Target, human acidic leucine-rich nuclear phosphoprotein 32 family member D: MEMGKWIHLELRNRTPSDVKELFLDNSQSNEGKLEGLTDEFEELELLNTINIGLTSIANLPKLNKLKKLELSSNRASVGLEVLAEKCPNLIHLNLSGNKIKDLSTIEPLKKLENLESLDLFTCEVTNLNNY

Starting design, a three-helix minibinder of 75 residues: SPPLSVEEVREQMMSIRLRAMTIFMAQPNPDIEKYREKLFGAAEEYTKNMSEEERQEQMEETQRMIDLKEDFKNR

Predicted starting complex, target first:
């Protein structure tokens, strides 16, 4: 089910401003983009987008209360600077299982002044248990 | 098994660096010097059959990761 439709069904009779946690891991992104997520989610504290086929988070709205973002098992390896602009109070960021090929990709994340947890673990085939 | 290509070495080394960064962020006072030996040792081992330029690049990328971690904790 596409993410925008999933969000609509999850809301039922609630307004976006009533939602503190949003679980999108039962949906799929349309062409790798965030859709149906707006800045009306002003109280959102947790967003779960695990394994929904994301390639871009450029559409991320301003989420001033977002504390935890789960982006694991996607392909979100570009444009992470948007997080410092749109989610400035983020505390926990999970980017595990994304295709990060360059340290410059994660360098903008240092602007997240409240960041306490950053998961960058990869599931790639290696002898990683030695490190 | 066949030796790793340059691209495979780059992928493995980046995977190791990202894992180390994850571990560092999870600890309030990580012992970076303990991990330096493991990180630079891995860079030496993975590049032992490569050009000096590629070896130097992996050593520099490893140092860049260590410096970046310090920026996260000292901001």
């Amino acid at each position: 089910m596409e993410m925008g439709k999933w969000i609509h069904l999850e809301l039922r009779n609630r307004t976006p401003s009533d939602v503190k946690e949003l679980f999108l891991d039962n949906s799929q992104s349309n062409e790798g983009k965030l859709e149906g997520l707006t800045d009306e989610f002003e109280e959102l504290e947790l967003l779960n987008t695990i394994n929904i086929g994301l390639t871009s988070i450029a559409n991320l709205p301003k989420l001033n209360k977002l504390k935890k973002l789960e982006l694991s098992s996607n392909r979100a390896s570009v444009g992470l600077e948007v997080l410092a602009e749109k989610c400035p109070n983020l505390i926990h960021l999970n980017l595990s299982g994304n295709k990060i090929k360059d340290l410059s990709t994660i360098e903008p994340l240092k602007k997240l002044e409240n960041l306490e947890s950053l998961d960058l673990f990869t599931c790639e085939v290696t002898n990683l248990n030695n490190y | 098994s066949p030796p790793l290509s340059v691209e495979e070495v780059r992928e493995q080394m980046m995977s190791i660096r990202l894992r180390a960064m994850t571990i560092f962020m999870a600890q309030p006072n990580p012992d970076i010097e303990k991990y330096r030996e493991k990180l630079f040792g891995a860079a030496e081992e993975y590049t032992k059959n490569m050009s000096e330029e590629e070896r130097q690049e992996q050593m520099e990328e490893t140092q860049r990761m260590i410096d970046l971690k310090e920026d996260f904790k000292n901001r």

The site lies near the end of the target sequence, where hydrophobic residues such as Leu103, Leu120 and Phe121 sit among charged ones such as Glu107, Lys110 and Asp119. Below, residues numbered 100 or higher belong to the target, and the rest to the binder. All structures and binding effects are computed, not measured experimentally.

## Mutant 1

Arg75, in the binder's terminal loop, hydrogen-bonds to the backbone of target Leu115. What does R75Y do?

Prediction: Computed affinity is about the same, and the starting design remains the baseline. Tyr75 gives up the hydrogen bond but rests against Glu113, which may compensate.

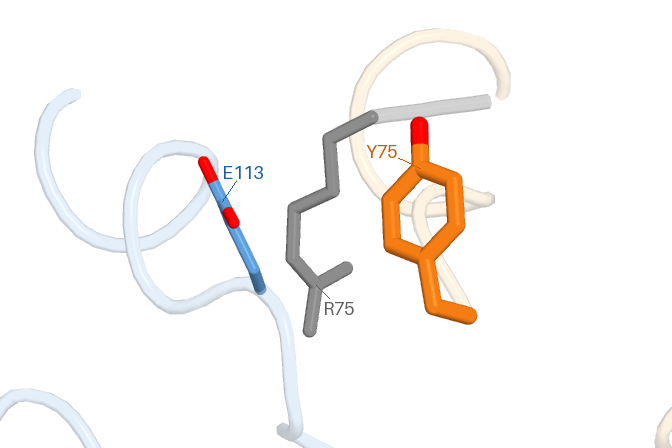
R75Y beside Glu113, with the old side chain gray and overlaid on the new pose, the new one orange and the target residue blue. In every panel, a dashed line is a polar contact in that particular model; the discussion ignores those that don't recur across predictions.

## Mutant 2

In helix 1, Arg19 contacts Phe121 and Tyr131, while Thr22 touches Asp119 and Phe121 and bonds to the Leu120 backbone. How does R19W/T22H/R75E fare?

Prediction: The predicted effect is negative. Trp19 finds hydrophobic partners and His22 bonds to Asp119, but Glu75 loses touch. The backbone hydrogen bonds of all three old residues disappear, perhaps outweighing the gains.

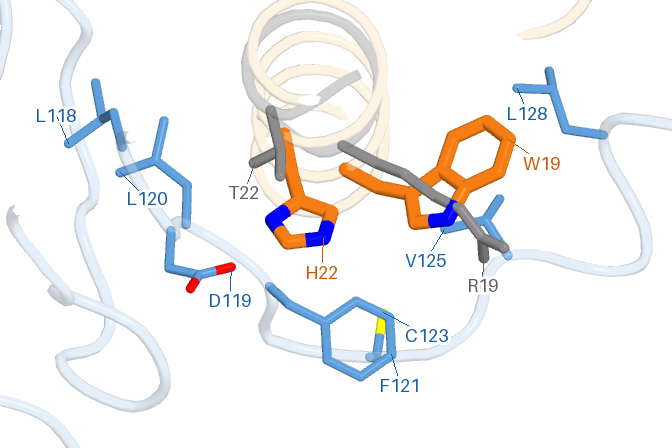
T22H and R19W near target Asp119, Phe121, Val125 and Leu128.

## Mutant 3

Also in helix 1, Ile16 lies against Tyr131, and Leu18 against Ile100 and Leu120. What follows from I16E/L18N/T22S?

Prediction: Modelled affinity is far lower, and no reliable binding pose emerges. Placing polar groups against hydrophobic surface is a plausible cause, though the substitutions are not separated here.

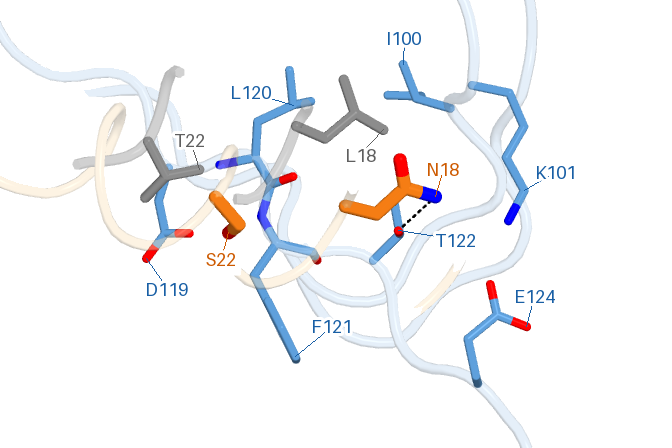
T22S and L18N with target Ile100, Leu120 and Phe121.

## Mutant 4

Ile16 and Arg19 both touch Tyr131, and Thr22 bonds to Leu120. What is the effect of I16T/R19H/T22S?

Prediction: The computed effect is slightly negative. Thr16 bonds to Asn127, His19 meets Phe121, Val125 and Leu128, and Ser22 bonds to the Leu118 and Leu120 backbones. These contacts may nearly replace those lost.

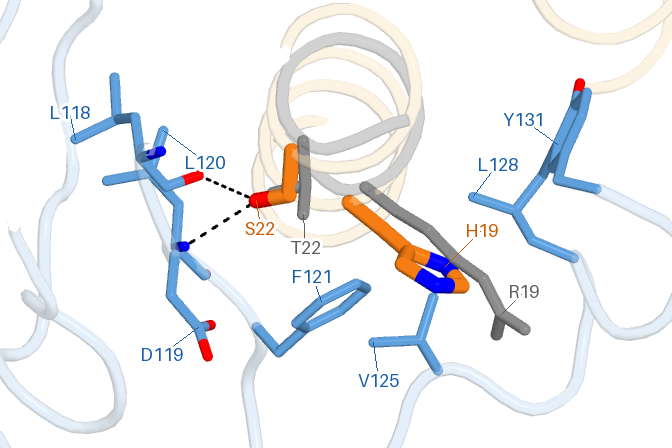
T22S and R19H near target Leu118, Leu120, Phe121 and Leu128.

## Mutant 5

Arg19 bonds to the Tyr131 backbone, and Asp71 in helix 3 forms a salt bridge with Lys110. What happens with R19E/D71S?

Prediction: Slightly higher predicted affinity makes this the baseline. Glu19 keeps contact with Phe121 and bonds to the Leu128 backbone, while Ser71 only grazes Lys110. Binder Tyr35 and Leu39 also reach Leu128, so a better fit there may offset the lost salt bridge.

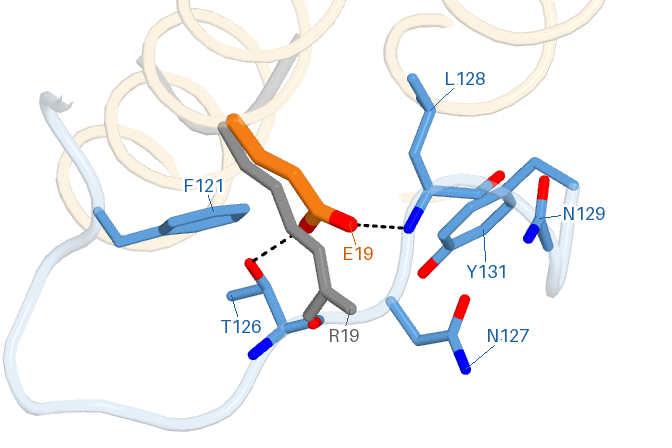
R19E beside target Phe121, Asn127 and Leu128.

## Mutant 6

Ser15 in helix 1 hydrogen-bonds to Thr122, and Ile16 touches Thr126 and Tyr131. How does S15N/I16S compare?

Prediction: The predicted effect is strongly negative, leaving the binder's placement uncertain. The longer asparagine may not fit where serine bonds, or shrinking Ile16 may remove needed packing.

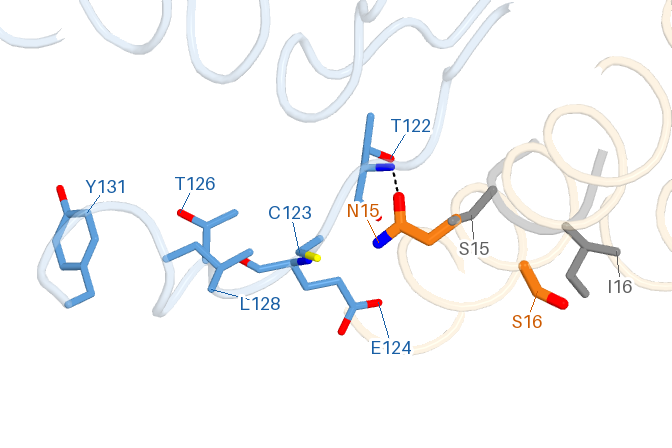
S15N and I16S with target Thr122, Thr126 and Tyr131.

## Mutant 7

Leu18 nestles against Ile100 and Leu120. What does the single substitution L18F do?

Prediction: Computed affinity is far lower, with no dependable pose. Phenylalanine is also hydrophobic, so this spot probably selects for shape and cannot accommodate a bulky, rigid ring.

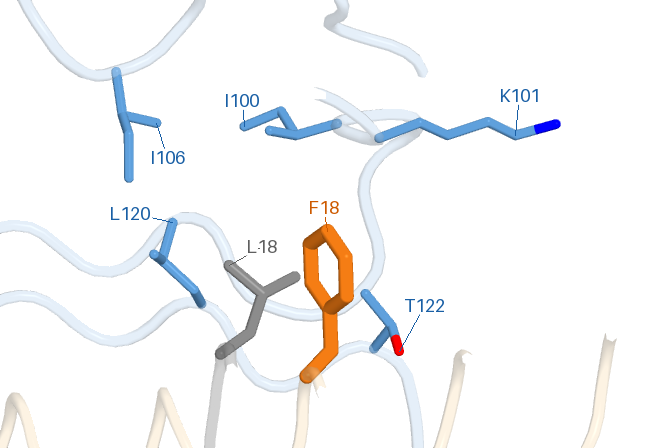
L18F with target Ile100, Ile106 and Leu120.

## Mutant 8

Thr22 sits against Asp119 and Phe121, and Ala42 in helix 2 touches Tyr131. What comes of T22S/A42Q?

Prediction: The predicted effect is roughly neutral, and the baseline stays. Ser22 retains the Leu120 backbone bond, and Gln42 bonds to Tyr131. The hydroxyl at position 22 may matter more than the methyl group.

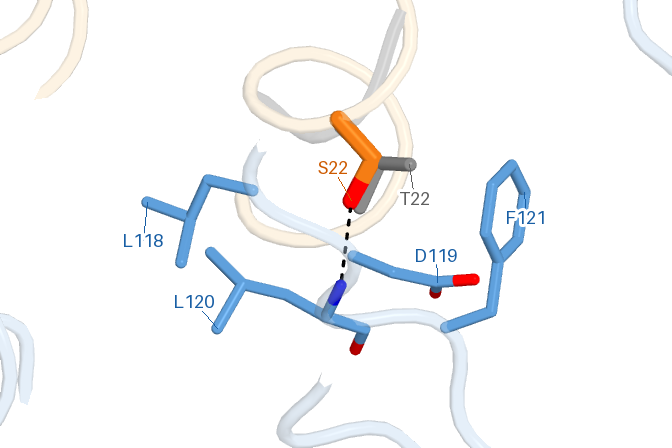
T22S alongside target Leu118 through Phe121.

## Mutant 9

Tyr46 in helix 2 leans on Tyr131 and hydrogen-bonds to it. How does Y46M fare?

Prediction: Modelled affinity is higher, and Y46M joins the baseline. Met46 only brushes Thr126 and Tyr131, while binder Ile16 gains contact with Leu128. A slimmer, flexible side chain may let the target's tail settle more comfortably.

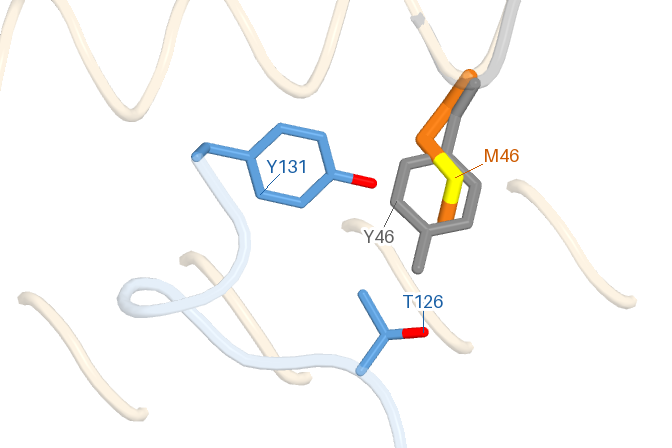
Y46M near target Thr126 and Tyr131.

## Mutant 10

Glu19 bonds to the backbone of Leu128, and Arg75 to that of Leu115. What does E19V/R75V do?

Prediction: This pair has a negative predicted effect. Val19 touches Phe121 and Val125, Val75 makes no lasting contact, and binder Ser15 loses its bond to Thr122. The missing hydrogen bonds may explain the decline.

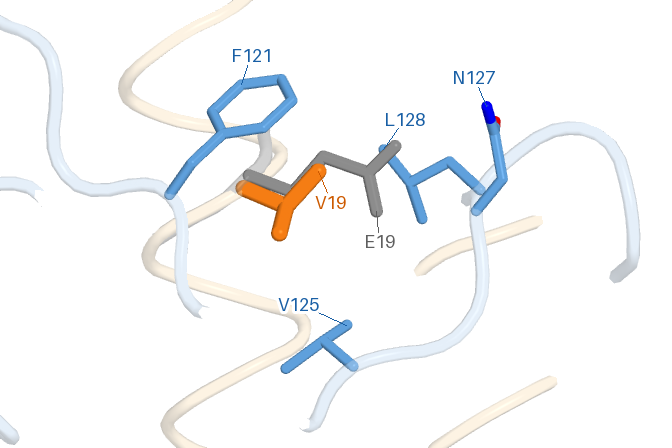
E19V near target Phe121, Val125 and Leu128.

## Mutant 11

Gln12 in helix 1 bonds to Thr126, Thr22 bonds to Leu120, and Gly41 in helix 2 skims Tyr131. What follows from Q12L/T22S/G41S?

Prediction: Computed affinity is lower. Ser22 still bonds to the target backbone, but neither Leu12 nor Ser41 engages. Losing the bonds from Gln12 to Thr126 and Ser15 to Thr122 probably contributes.

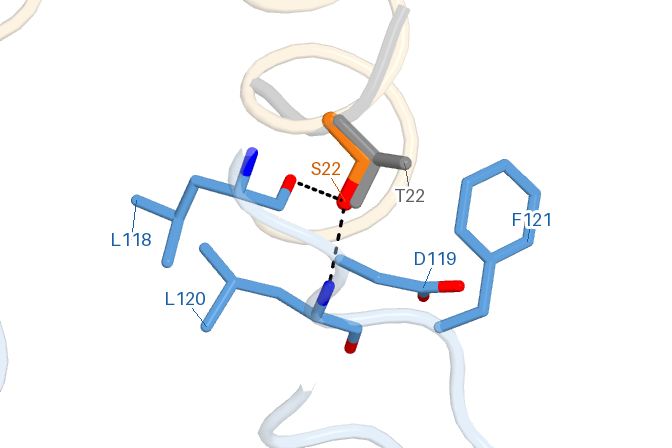
T22S with target Leu118, Asp119, Leu120 and Phe121.

## Mutant 12

Met21 in helix 1 rests on Leu120. What is the effect of M21L?

Prediction: There is little change in predicted affinity, so the baseline holds. Leu21 also meets Leu120, suggesting that either hydrophobic side chain serves.

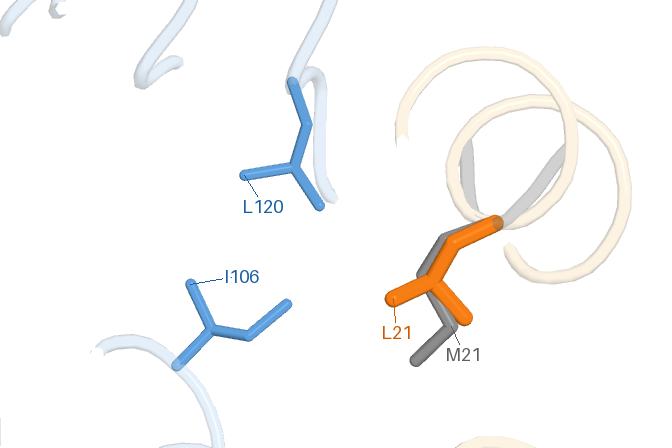
M21L beside target Ile106 and Leu120.

## Mutant 13

Lys34 in helix 2 has no stable contact with the target. What happens with K34E?

Prediction: The charge reversal has a negative computed effect. Glu34 also stays clear of the target, while nearby binder Lys38 shifts its bond from Tyr131 to Asn129. Any cause appears to be indirect.

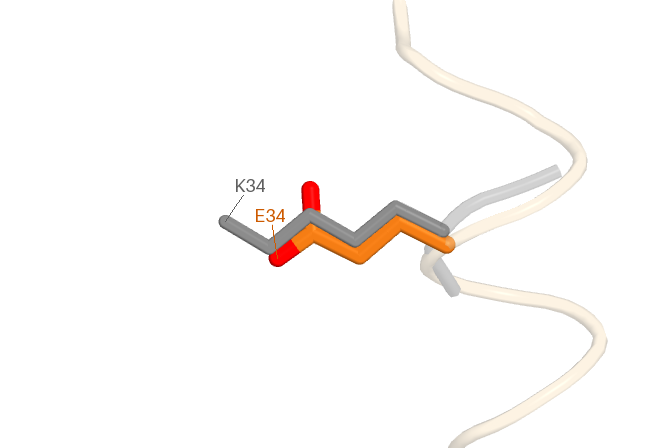
K34E, with no target residue close enough to draw.

## Mutant 14

Met21 touches Leu120, whereas Met50 sits in a loop without a target partner. How does M21L/M50L compare?

Prediction: Modelled affinity is essentially unchanged, and the baseline is kept. Leu21 preserves the Leu120 contact and Leu50 adds none, as might be expected of conservative substitutions.

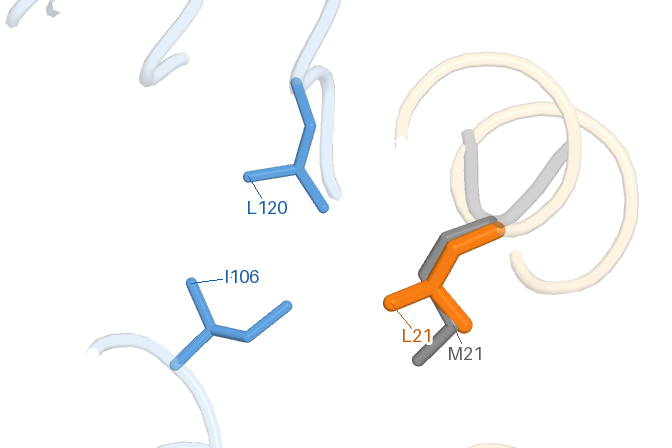
M21L near target Ile106 and Leu120.

## Mutant 15

Unlike Met21, neither Gln27 in a loop nor Gln58 in helix 3 holds a target contact. What does M21L/Q27E/Q58E do?

Prediction: The result is lower predicted affinity. Leu21 stays on Leu120, neither glutamate engages, and binder Met25 loses Leu118. Since M21L alone is neutral, the added negative charge is the likelier cause.

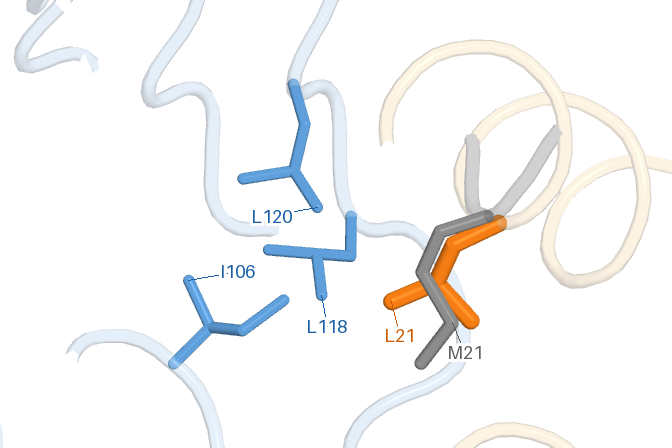
M21L with target Ile106, Leu118 and Leu120.

## Mutant 16

Ile16 lies along Thr126 to Leu128 and Tyr131, Leu18 meets Ile100 and Leu120, and Leu39 in helix 2 touches Leu128. What comes of I16W/L18V/L39I?

Prediction: The computed effect is strongly negative, and no trustworthy pose remains. This fits the sensitivity of Leu18, although the bulky Trp16 or the branched Ile39 could also interfere.

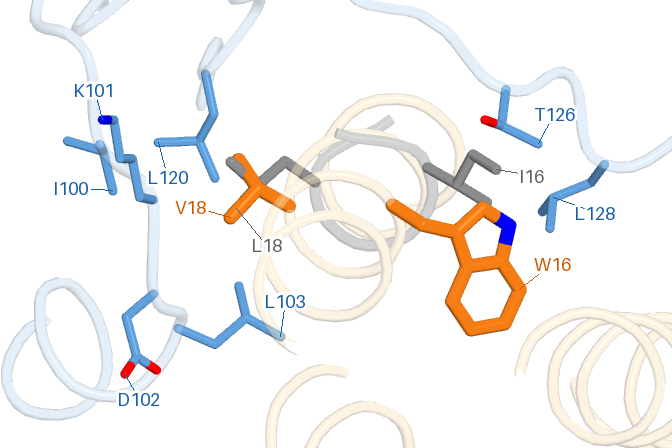
L18V and I16W with target Ile100, Leu120, Thr126 and Leu128.

## Mutant 17

Glu19 and Arg75 bond to the target backbone, and Tyr35 in helix 2 contacts Leu128. How does E19L/Y35I/R75W fare?

Prediction: Affinity is predicted to be far lower. Leu19 still touches Phe121 and Leu128 but makes no hydrogen bond, and Ile35 and Trp75 disengage. These losses probably add up.

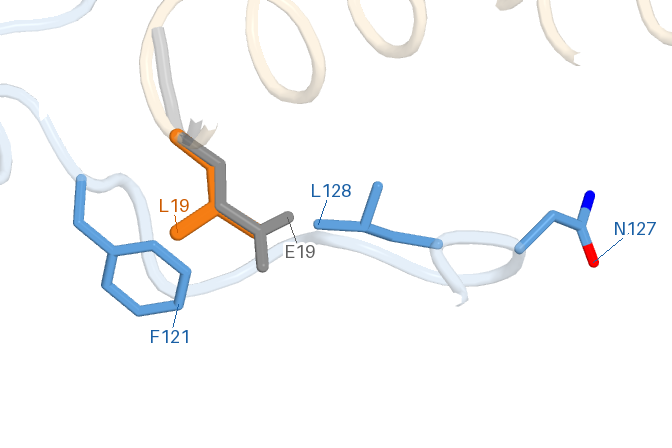
E19L beside target Phe121, Asn127 and Leu128.

## Mutant 18

Met21 contacts Leu120, while Met50 and helix 3 residue Lys69 have no regular target partner. What follows from M21L/M50L/K69M?

Prediction: The predicted effect is positive, and this becomes the baseline. Leu21 keeps Leu120, while Leu50 and Met69 make no lasting contact. Binder Arg64 gains packing against Leu103 and a salt bridge with Glu107, and Leu68 reaches Lys110. Comparison with mutant 14 points to K69M, which may act by adjusting how helix 3 sits.

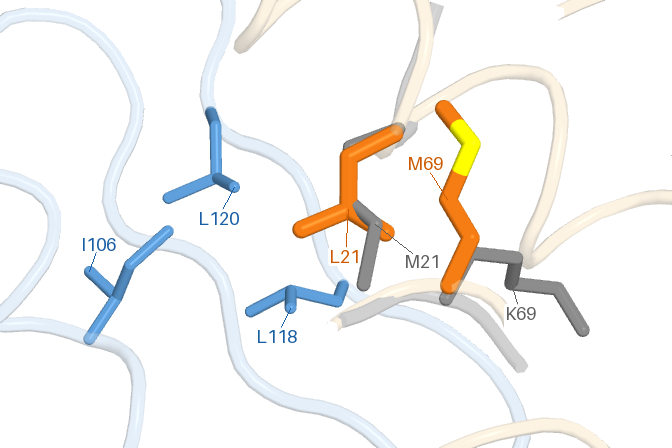
M21L and K69M, with target Ile106, Leu118 and Leu120.

## The resulting design

The best design is mutant 18, carrying R19E/M21L/Y46M/M50L/K69M/D71S. Its predicted affinity is far higher than the starting design's, and its interface is modelled with confidence.

Final sequence: SPPLSVEEVREQMMSIRLEALTIFMAQPNPDIEKYREKLFGAAEEMTKNLSEEERQEQMEETQRMIDLMESFKNR

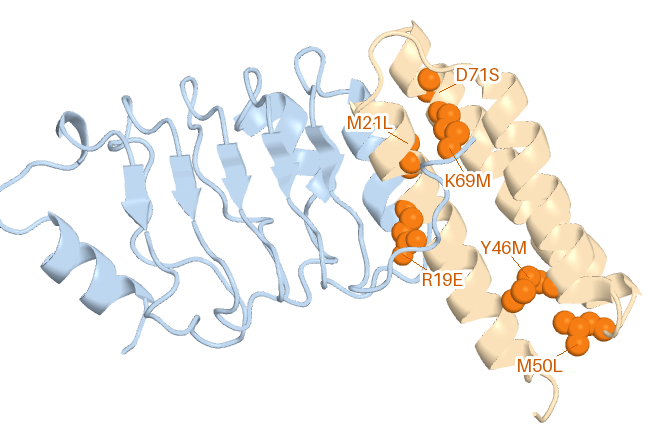
The final complex, with the target pale blue, the binder pale orange and side chains that differ from the start as orange spheres.

## What the target favors

The predictions favor a hydrophobic face built from binder helices 1 and 3. Met14 and Met65 cover target Leu103, Leu18 and Leu21 meet Leu120, Met25 reaches Leu115 and Leu118, and Leu68 and Phe72 lie along the helix bearing Ile106 and Leu109. Around this face, they favor small hydroxyl side chains at positions 15 and 22 for hydrogen bonds to Thr122 and Leu120, glutamate at 19 beside Phe121, and arginine at 64 opposite Glu107. Arg75 bonds to the target's loop backbone, though tyrosine is tolerated there. Methionine is favored at 46 and 69 despite little direct contact.

Above all, the predictions argue against replacing Leu18: every mutant that does so loses a reliable pose, although only phenylalanine is tested alone. They also disfavor glutamate at 34 and, on evidence from combined substitutions only, added acidic residues at 27 and 58, aliphatic residues at 19, and replacements of Ser15 or Ile16.